Engineer: One residue gives this site its character: a glutamate on an exposed strand, with leucine, isoleucine and methionine as near neighbours. The target is CcmA, a cell shape determination protein from a gammaproteobacterium, and the sequence may be only one domain of it. The binder is a 75-residue minibinder.
Target sequence: MIGRGKKTRTARVDTVIGKTTSITGDLNFDGSLHVEGTIVGNVKSSSDENSTLVLDEDGMIEGEIDVANIIINGTVLGNIHSRGHAELMAKARIKGTVYYNLIEMAVGSEVNGNLVHSQEEQLGSVEYLDTGSNSETKS
Starting binder sequence: MELVNLVVSQGEDEDGDPSIEAANHRFTFDDGSVYDVKAKLNLDDPDEPPDYEYEDAPEEVRKIIESPAFRIRPN

Predicted structure:
């Protein structure tokens, strides 16, 4: 879809890297990228806030991912920065830290690393403690 | 302490049988501590937050599971 129609931007597929394809090097893309093969390198979308990376169950990316929206059902070795929506499907296996704005994790998914909410990294716990520290401290 | 692993796995109903309406979150931290947080999923309305069940969970766990930025979906 979406076509003049309609515009469900996340529904289109602009690029497919097939299961038998292996790439060594960094990849920049716009729109929707579907990965069924192997990438050894960084993957980032250029400037489109609606760009989406879809990593299939057999796909593997070793490197840093910087893409607004991600749907992962395969293996990532490296860190992920998702400024929009991150979906980790049942077969997702991530070794690294996921920096997220919104994250959904399916039953079966695993992150071997940290989860860091983007809003949290600068303002930490300071403002949380104000409501608790007026009369008592909780840790 | 810093999170080093999070696994979401199939949970159980009240009879101890596997249930698609239940999930478990296993949080492992760099000091070796492990925390399990059980959730009852609302399959009729996936936008509703799960009912979480946990005891003695540290702030590092609660800040993730209690945030509206974190969701669990059944498969």
């Amino acid at each position: 879809m979406i076509g003049r129609g309609k515009k469900t931007r996340t529904a289109r597929v602009d690029t497919v890297i097939g299961k038998t394809t292996s790439i060594t090097g960094d990849l920049n893309f716009d729109g929707s990228l579907h990965v069924e093969g192997t990438i050894v390198g960084n993957v980032k979308s250029s400037s489109d806030e609606n760009s989406t990376l879809v990593l299939d169950e057999d796909g593997m990316i070793e490197g840093e991912i910087d893409v607004a929206n991600i749907i992962i059902n395969g293996t990532v070795l490296g860190n992920i920065h998702s400024r929009g929506h991150a979906e980790l499907m049942a077969k997702a296996r991530i070794k690294g830290t996921v920096y997220y704005n919104l994250i959904e994790m399916a039953v079966g998914s695993e992150v071997n690393g940290n989860l860091v909410h983007s809003q949290e990294e600068q303002l930490g716990s300071v403002e949380y403690l104000d409501t608790g520290s007026n009369s008592e401290t909780k840790s | 302490m810093e999170l080093v692993n999070l696994v979401v796995s199939q949970g159980e109903d009240e009879d101890g049988d596997p249930s698609i309406e239940a999930a478990n979150h296993r949080f492992t931290f760099d000091d070796g501590s492990v925390y399990d947080v059980k959730a009852k999923l609302n399959l009729d309305d996936p936008d509703e937050p799960p009912d979480y069940e946990y005891e003695d969970a540290p702030e590092e766990v609660r800040k993730i599971i209690e945030s509206p930025a974190f969701r669990i979906r059944p498969n």
How does the starting binder deal with that glutamate?

Analyst: It is Glu104 of the target, and the binder's Arg73 forms a salt bridge with it while Arg71 lies against it. Everything here, structures and binding changes alike, is a computational prediction and not a measurement. Two binder strands line the site. In the first, the backbones of Val4, Leu6 and Val8 hydrogen-bond to the backbone of target residues Gly108 to Gly113, and the side chain of Asn5 hydrogen-bonds to Glu110. In the last, Phe70 covers Ile103 and Met105, while the backbones of Arg71 and Arg73 pair with the target strand. At the edges, Leu3 sits on Asn114 and Leu115, Ala69 on Leu102 and His117, and Lys63 forms a salt bridge with Glu120.

Engineer: The first round is I20E/P50A. Ile20 is in the binder's second strand and Pro50 in a loop, and neither touches the target. Does the pair raise, lower or preserve binding?

Analyst: It is predicted to preserve it, so the incumbent stays as it is. Glu20 and Ala50 also stay clear of the target. With no contact before or after, a small effect is unsurprising.

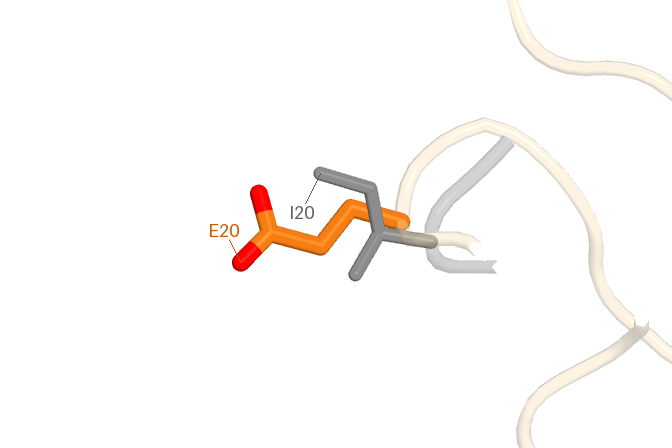
I20E in close-up, with the old side chain gray and the new one orange; target residues would be blue, but none is close enough to be drawn. Throughout, dashed lines are the polar contacts of just the one model drawn; the text counts only contacts that most of the models share.

Engineer: Next is N24L, also in the second strand. Asn24 has no contact with the target. Were the binder to carry this replacement, how would it fare against the incumbent?

Analyst: Likely far worse, by prediction, so Asn24 stays. The model finds no placement for this variant that it trusts, which leaves no contacts to compare. Leucine swaps a polar side chain for a greasy one, but the contacts don't explain so large a drop.

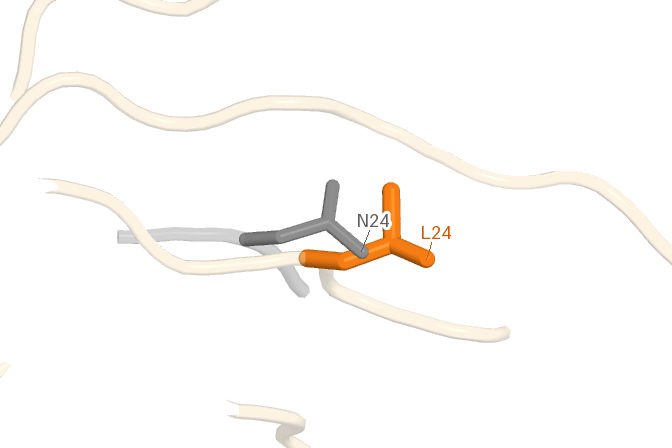
N24L in close-up, the variant laid onto the earlier design's pose, with no target residue close enough to be drawn.

Engineer: Now A22I/P50A. Ala22 is in the second strand, Pro50 is the loop residue from before, and both are away from the target. Is the variant affinity-enhancing, affinity-reducing or neutral?

Analyst: Affinity-enhancing, by prediction. Both replacements are carried forward in a new incumbent. Neither new residue reaches the target, yet contacts shift elsewhere: Ile72 now rests on Met105, and the backbone of Arg73 bonds to that of Val107. Val8 loses Ala106, and Lys63 loses its salt bridge with Glu120. The effect is therefore indirect, and the round can't say which replacement matters.

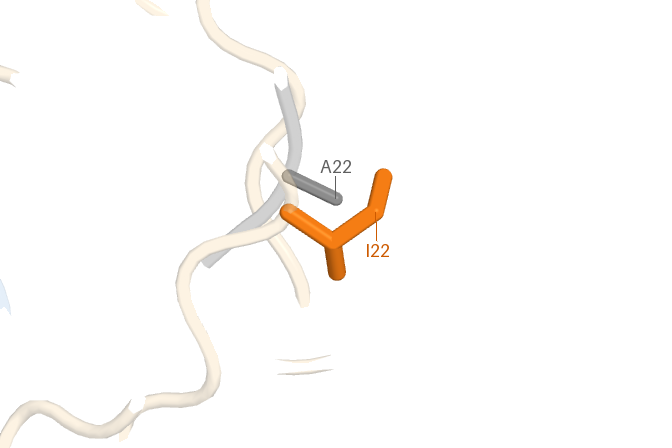
A22I in close-up, with no target residue close enough to be drawn.

Engineer: The next round is A69G, at the interface itself. The side chain of Ala69 touches Leu102 and His117, and its backbone bonds to that of Ile103. Does glycine raise, lower or preserve binding?

Analyst: It is predicted to lower it, so Ala69 stays. Gly69 keeps the backbone bond to Ile103 but loses Leu102 and His117. Arg71 also loses a salt bridge with Glu104, Ile72 loses Met105, and Arg73 loses its backbone bond to Val107. Glycine has no side chain to cover Leu102, which probably contributes.

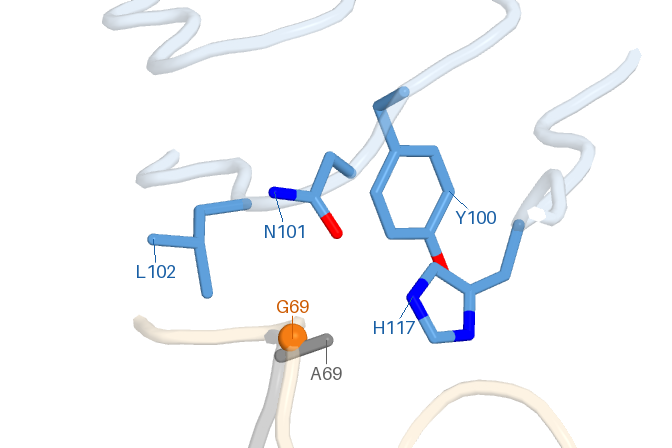
A69G in close-up, with target residues Tyr100, Asn101, Leu102 and His117.

Engineer: Then A23R. Ala23, in the second strand, only grazes Val107. How would a binder with arginine there fare against the incumbent?

Analyst: Likely on par with it, by prediction, and the incumbent keeps Ala23. Arg23 lies more fully against Val107. The side chain of Asn5 gains a bond to the backbone of Val111, Leu6 reaches Leu115, and Val8 regains Ala106. Against that, Arg71 and Arg73 lose backbone bonds to Met105, and Ile72 leaves Met105. These gains and losses may roughly cancel.

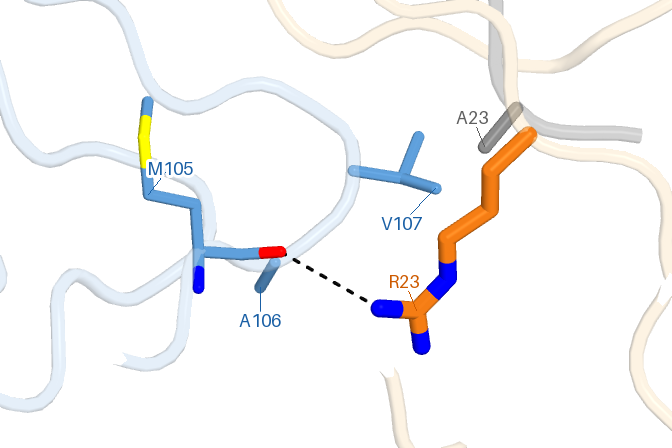
A23R in close-up, with target residues Met105, Ala106 and Val107.

Engineer: V7W/V8H changes two neighbours in the first strand. Val7 sits on Glu110. Val8 covers Met105 and Val107, and its backbone bonds to Gly108 and Ser109. Enhancing, reducing or neutral?

Analyst: Affinity-reducing, by prediction, so both valines stay. Trp7 spreads over Arg93, Gly108, Ser109 and Glu110. His8 touches Met105, Ala106 and Val107, keeps the backbone bonds, and adds a side-chain bond to the backbone of Val107. On the last strand, Ile72 loses Met105 and Arg73 loses its backbone bond to Val107. More contact in one place evidently doesn't make up for the rest. Histidine is also more polar than valine, perhaps a poorer match for Met105, but the round doesn't separate the two replacements.

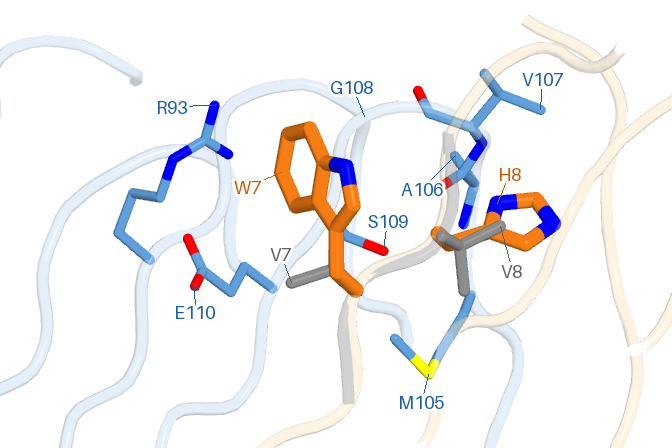
V7W and V8H in close-up, with target residues Arg93, Met105, Ala106, Val107, Gly108, Ser109 and Glu110.

Engineer: Back to position 69 with A69I. Alanine there touches Leu102 and His117 and pairs with the backbone of Ile103. Does the larger isoleucine raise, lower or preserve binding?

Analyst: It is predicted to lower it, and Ala69 stays again. Ile69 keeps every contact alanine has and adds Tyr100, and Asn5 gains a side-chain bond to the backbone of Val111. But the salt bridge between Arg71 and Glu104 is gone, as it is with glycine. Losing that charge pairing may outweigh the extra greasy contact.

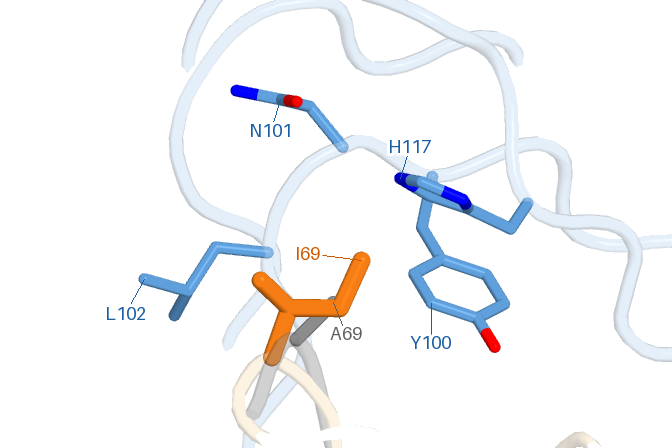
A69I in close-up, with target residues Tyr100, Asn101, Leu102 and His117.

Engineer: A69E/R73H combines that position with the last strand. Ala69 has the contacts already described. Arg73 forms salt bridges with Glu87 and Glu104, touches Ala106, and makes backbone bonds to Met105 and Val107. How would the double variant fare?

Analyst: Likely worse than the incumbent, by prediction, so neither replacement is kept. Glu69 holds on to Leu102, His117 and the backbone bond to Ile103, and adds Asn101. His73 touches Met89, Glu104 and Ala106 but keeps only the backbone bond to Met105. Both salt bridges of Arg73 disappear. Histidine carries less positive charge than arginine, a plausible cost beside two glutamates, though the share of each replacement is unknown.

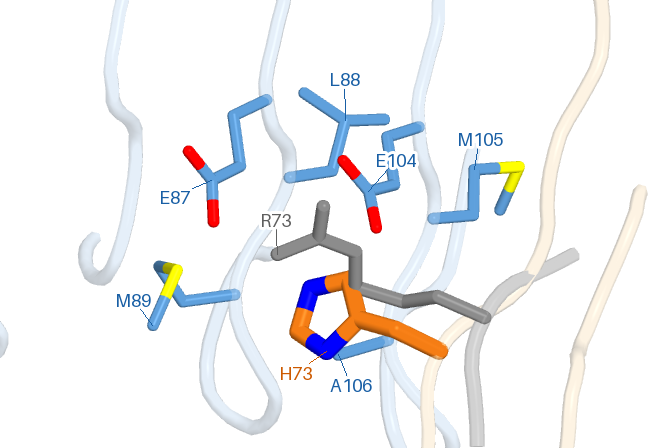
R73H in close-up, with target residues Glu87, Leu88, Met89, Glu104, Met105 and Ala106.

Engineer: H25N goes back to the second strand. His25 doesn't touch the target. Enhancing, reducing or neutral?

Analyst: Affinity-enhancing, by prediction. H25N joins A22I and P50A in the incumbent. Asn25 makes no contact with the target either. Val8 regains Ala106, while Ile72 gives up Met105. That is an even trade, so the contacts don't explain the gain.

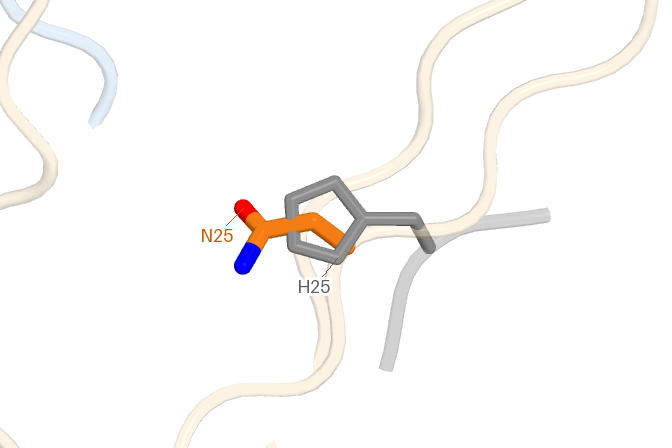
H25N in close-up, with no target residue close enough to be drawn.

Engineer: Q10L/N24L revisits position 24, now in a different background. Gln10, in the first strand, brushes Val107, and Asn24 touches nothing on the target. Does the pair raise, lower or preserve binding?

Analyst: It is predicted to preserve it, and the incumbent is unchanged. Leu10 brushes Val107 just as glutamine does, and Leu24 stays clear of the target. Leucine at 24 is thus tolerated here, unlike in the starting design. Whether Q10L or the other changes in the background make the difference is not resolved.

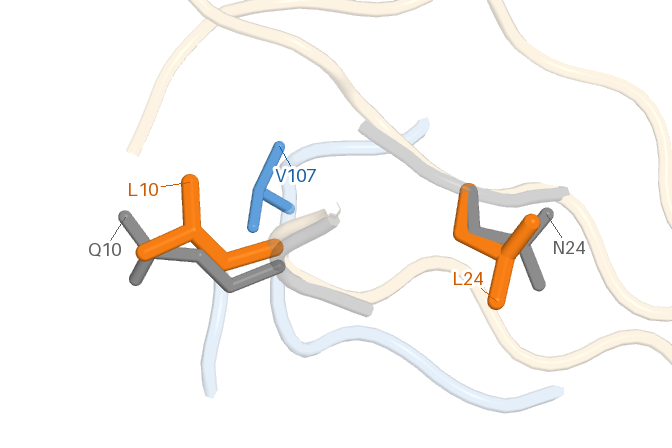
Q10L and N24L in close-up, with target residue Val107.

Engineer: Q10L/E53Q keeps the leucine and pairs it with a fourth-strand residue. Glu53 has no target contact, and Gln10 has its light one with Val107. How would this variant fare?

Analyst: Likely on par with the incumbent, by prediction, which stays in place. Leu10 still only brushes Val107, and Gln53 remains remote. Removing a negative charge that far from the target appears to matter little.

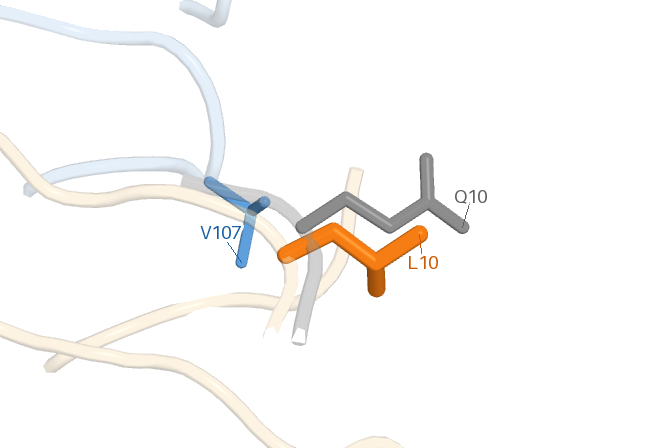
Q10L in close-up, with target residue Val107.

Engineer: And Q10L/E21D? Glu21 is in the second strand, away from the target, and Gln10 is as before.

Analyst: Neutral, by prediction, with no change to the incumbent. Leu10 has the same slight contact with Val107, and Asp21 has none. Aspartate keeps the charge of glutamate, so a small effect fits.

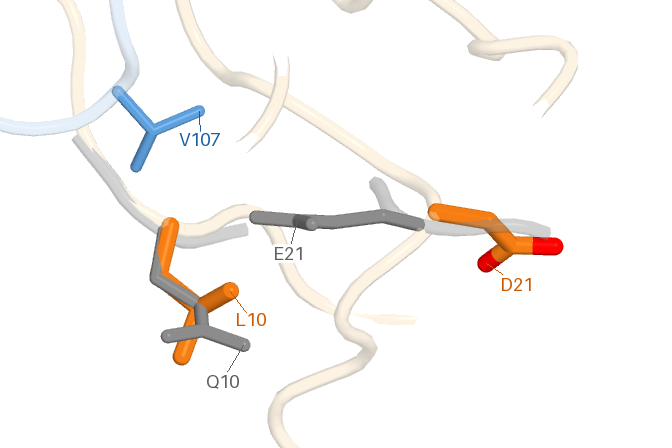
Q10L and E21D in close-up, with target residue Val107.

Engineer: N5I moves to the middle of the contact. In the incumbent, the side chain of Asn5 hydrogen-bonds to Glu110 and to the backbone of Val111. Does isoleucine raise, lower or preserve binding?

Analyst: It is predicted to lower it by a large margin, so Asn5 stays. The model no longer settles on a credible placement, and no contacts can be read for Ile5. An isoleucine side chain can't form hydrogen bonds, so both of asparagine's are necessarily lost, a likely part of the cause.

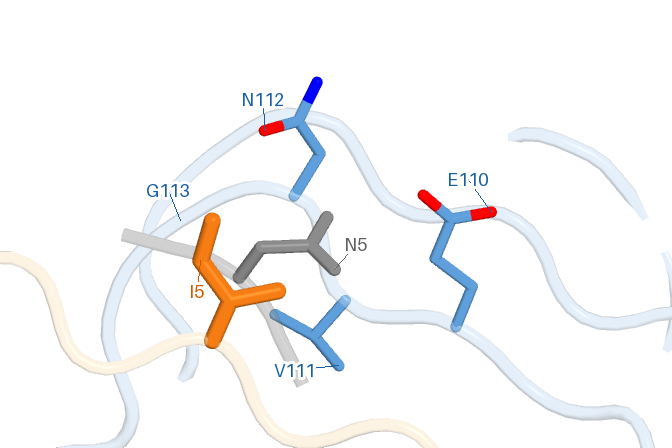
N5I in close-up, the variant laid onto the earlier design's pose, with target residues Glu110, Val111, Asn112 and Gly113.

Engineer: L3R is at the edge, where Leu3 lies on Asn114 and Leu115. How would a binder with arginine there compare with the incumbent?

Analyst: Likely far worse, by prediction, so Leu3 is retained. Arg3 still touches Asn114 but not Leu115. Asn5 also loses its bond to Glu110, and Val8 loses Ala106. A charged side chain is a poor partner for greasy Leu115, which may be part of the reason.

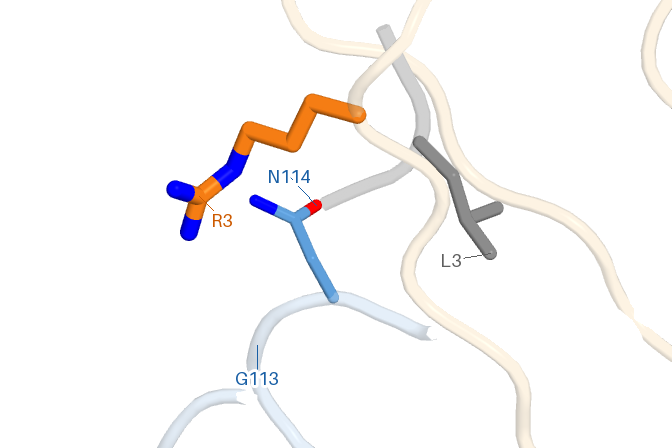
L3R in close-up, the old binder laid onto the new pose, with target residues Gly113 and Asn114.

Engineer: L3I/V7L tries a different residue at position 3. Leu3 has the same two contacts, and Val7 sits on Glu110. Enhancing, reducing or neutral?

Analyst: Neutral, by prediction, and the incumbent keeps Leu3 and Val7. Ile3 makes only slight contact with Gly113 and Asn114, while Leu7 stays on Glu110. Leu6 picks up Leu115, and Val8 drops Ala106. Both replacements stay nonpolar, and Leu6 may make up for what position 3 gives away.

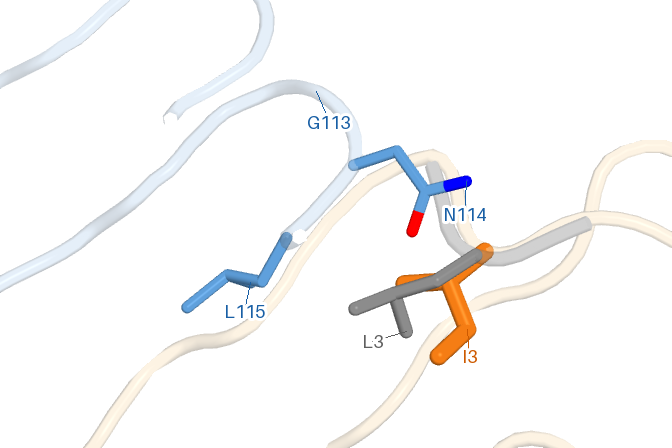
L3I in close-up, with target residues Gly113, Asn114 and Leu115.

Engineer: N42D is in the third strand, where Asn42 has no contact with the target. Does it raise, lower or preserve binding?

Analyst: It is predicted to preserve it, so Asn42 remains. Asp42 doesn't reach the target either. The added negative charge seems too remote to matter much.

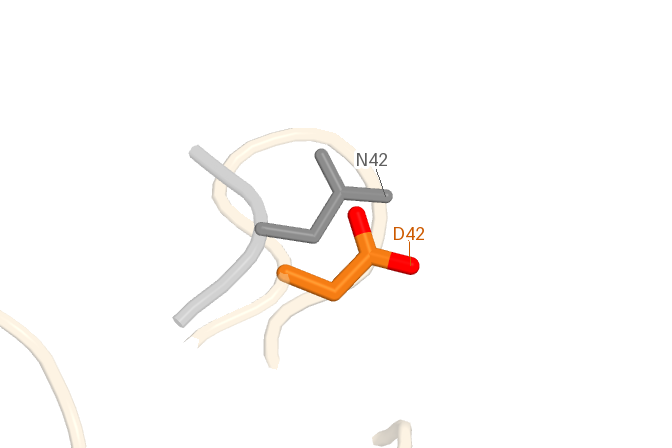
N42D in close-up, with no target residue close enough to be drawn.

Engineer: E2M is beside Leu3, in the same loop. Glu2 makes a faint contact with Asn114. How would methionine fare there?

Analyst: Likely on par with the incumbent, by prediction, and Glu2 stays. Met2 has the same faint contact with Asn114. A position that touches so little probably has little say in binding, whether charged or greasy.

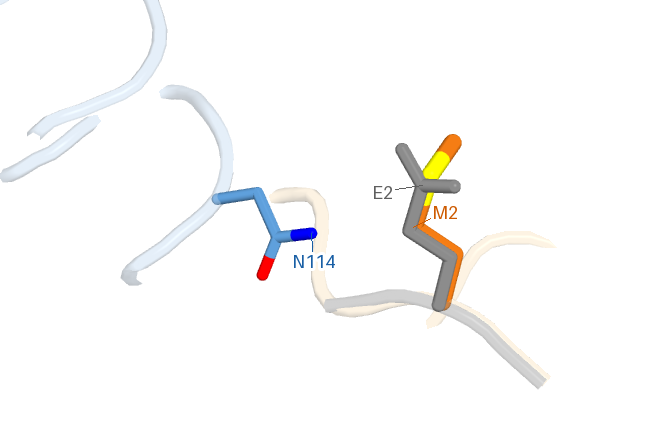
E2M in close-up, with target residue Asn114.

Engineer: Which design stands as the overall best?

Analyst: The one carrying A22I, P50A and H25N, predicted to bind far better than the starting design.
Final binder sequence: MELVNLVVSQGEDEDGDPSIEIANNRFTFDDGSVYDVKAKLNLDDPDEPADYEYEDAPEEVRKIIESPAFRIRPN

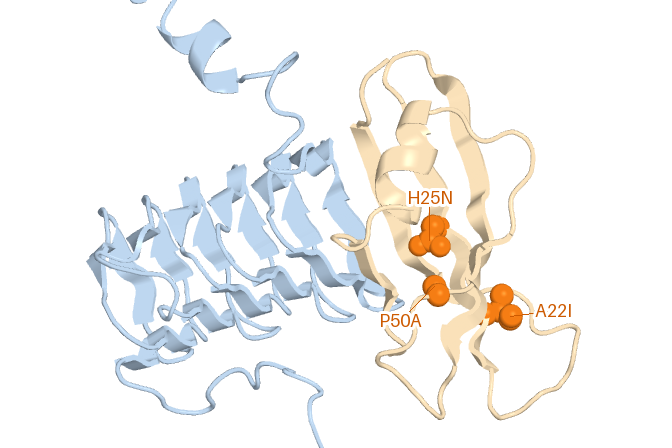
The whole final complex, with the target pale blue, the binder pale orange, and the side chains that differ from the start as orange spheres.

Engineer: What, then, does this target want from a binder?

Analyst: The predictions favor a binder that pairs strands with the target and puts a suitable side chain at each contact. Position 3 wants a nonpolar residue near Leu115: arginine is predicted to be very costly, while isoleucine is tolerated alongside V7L. Position 5 wants asparagine's hydrogen bonds to Glu110 and the backbone of Val111, and isoleucine should be avoided. Position 69 wants something small but not bare, since glycine and isoleucine both score as losses, and glutamate does too when joined to R73H.

Opposite Glu104, positive charge at 71 and 73 looks valuable, though R73H is never tried alone. Val7 and Val8 suit the middle of the site. Replacing them with tryptophan and histidine together is unfavorable, whereas leucine at 7 is tolerated with L3I.

Finally, residues off the interface deserve attention. All three replacements in the best design lie there, and their benefit isn't explained by direct contact. Many other remote changes are neutral, but N24L is predicted to be very harmful in the starting design and harmless later with Q10L, so a remote position shouldn't be assumed safe in every background.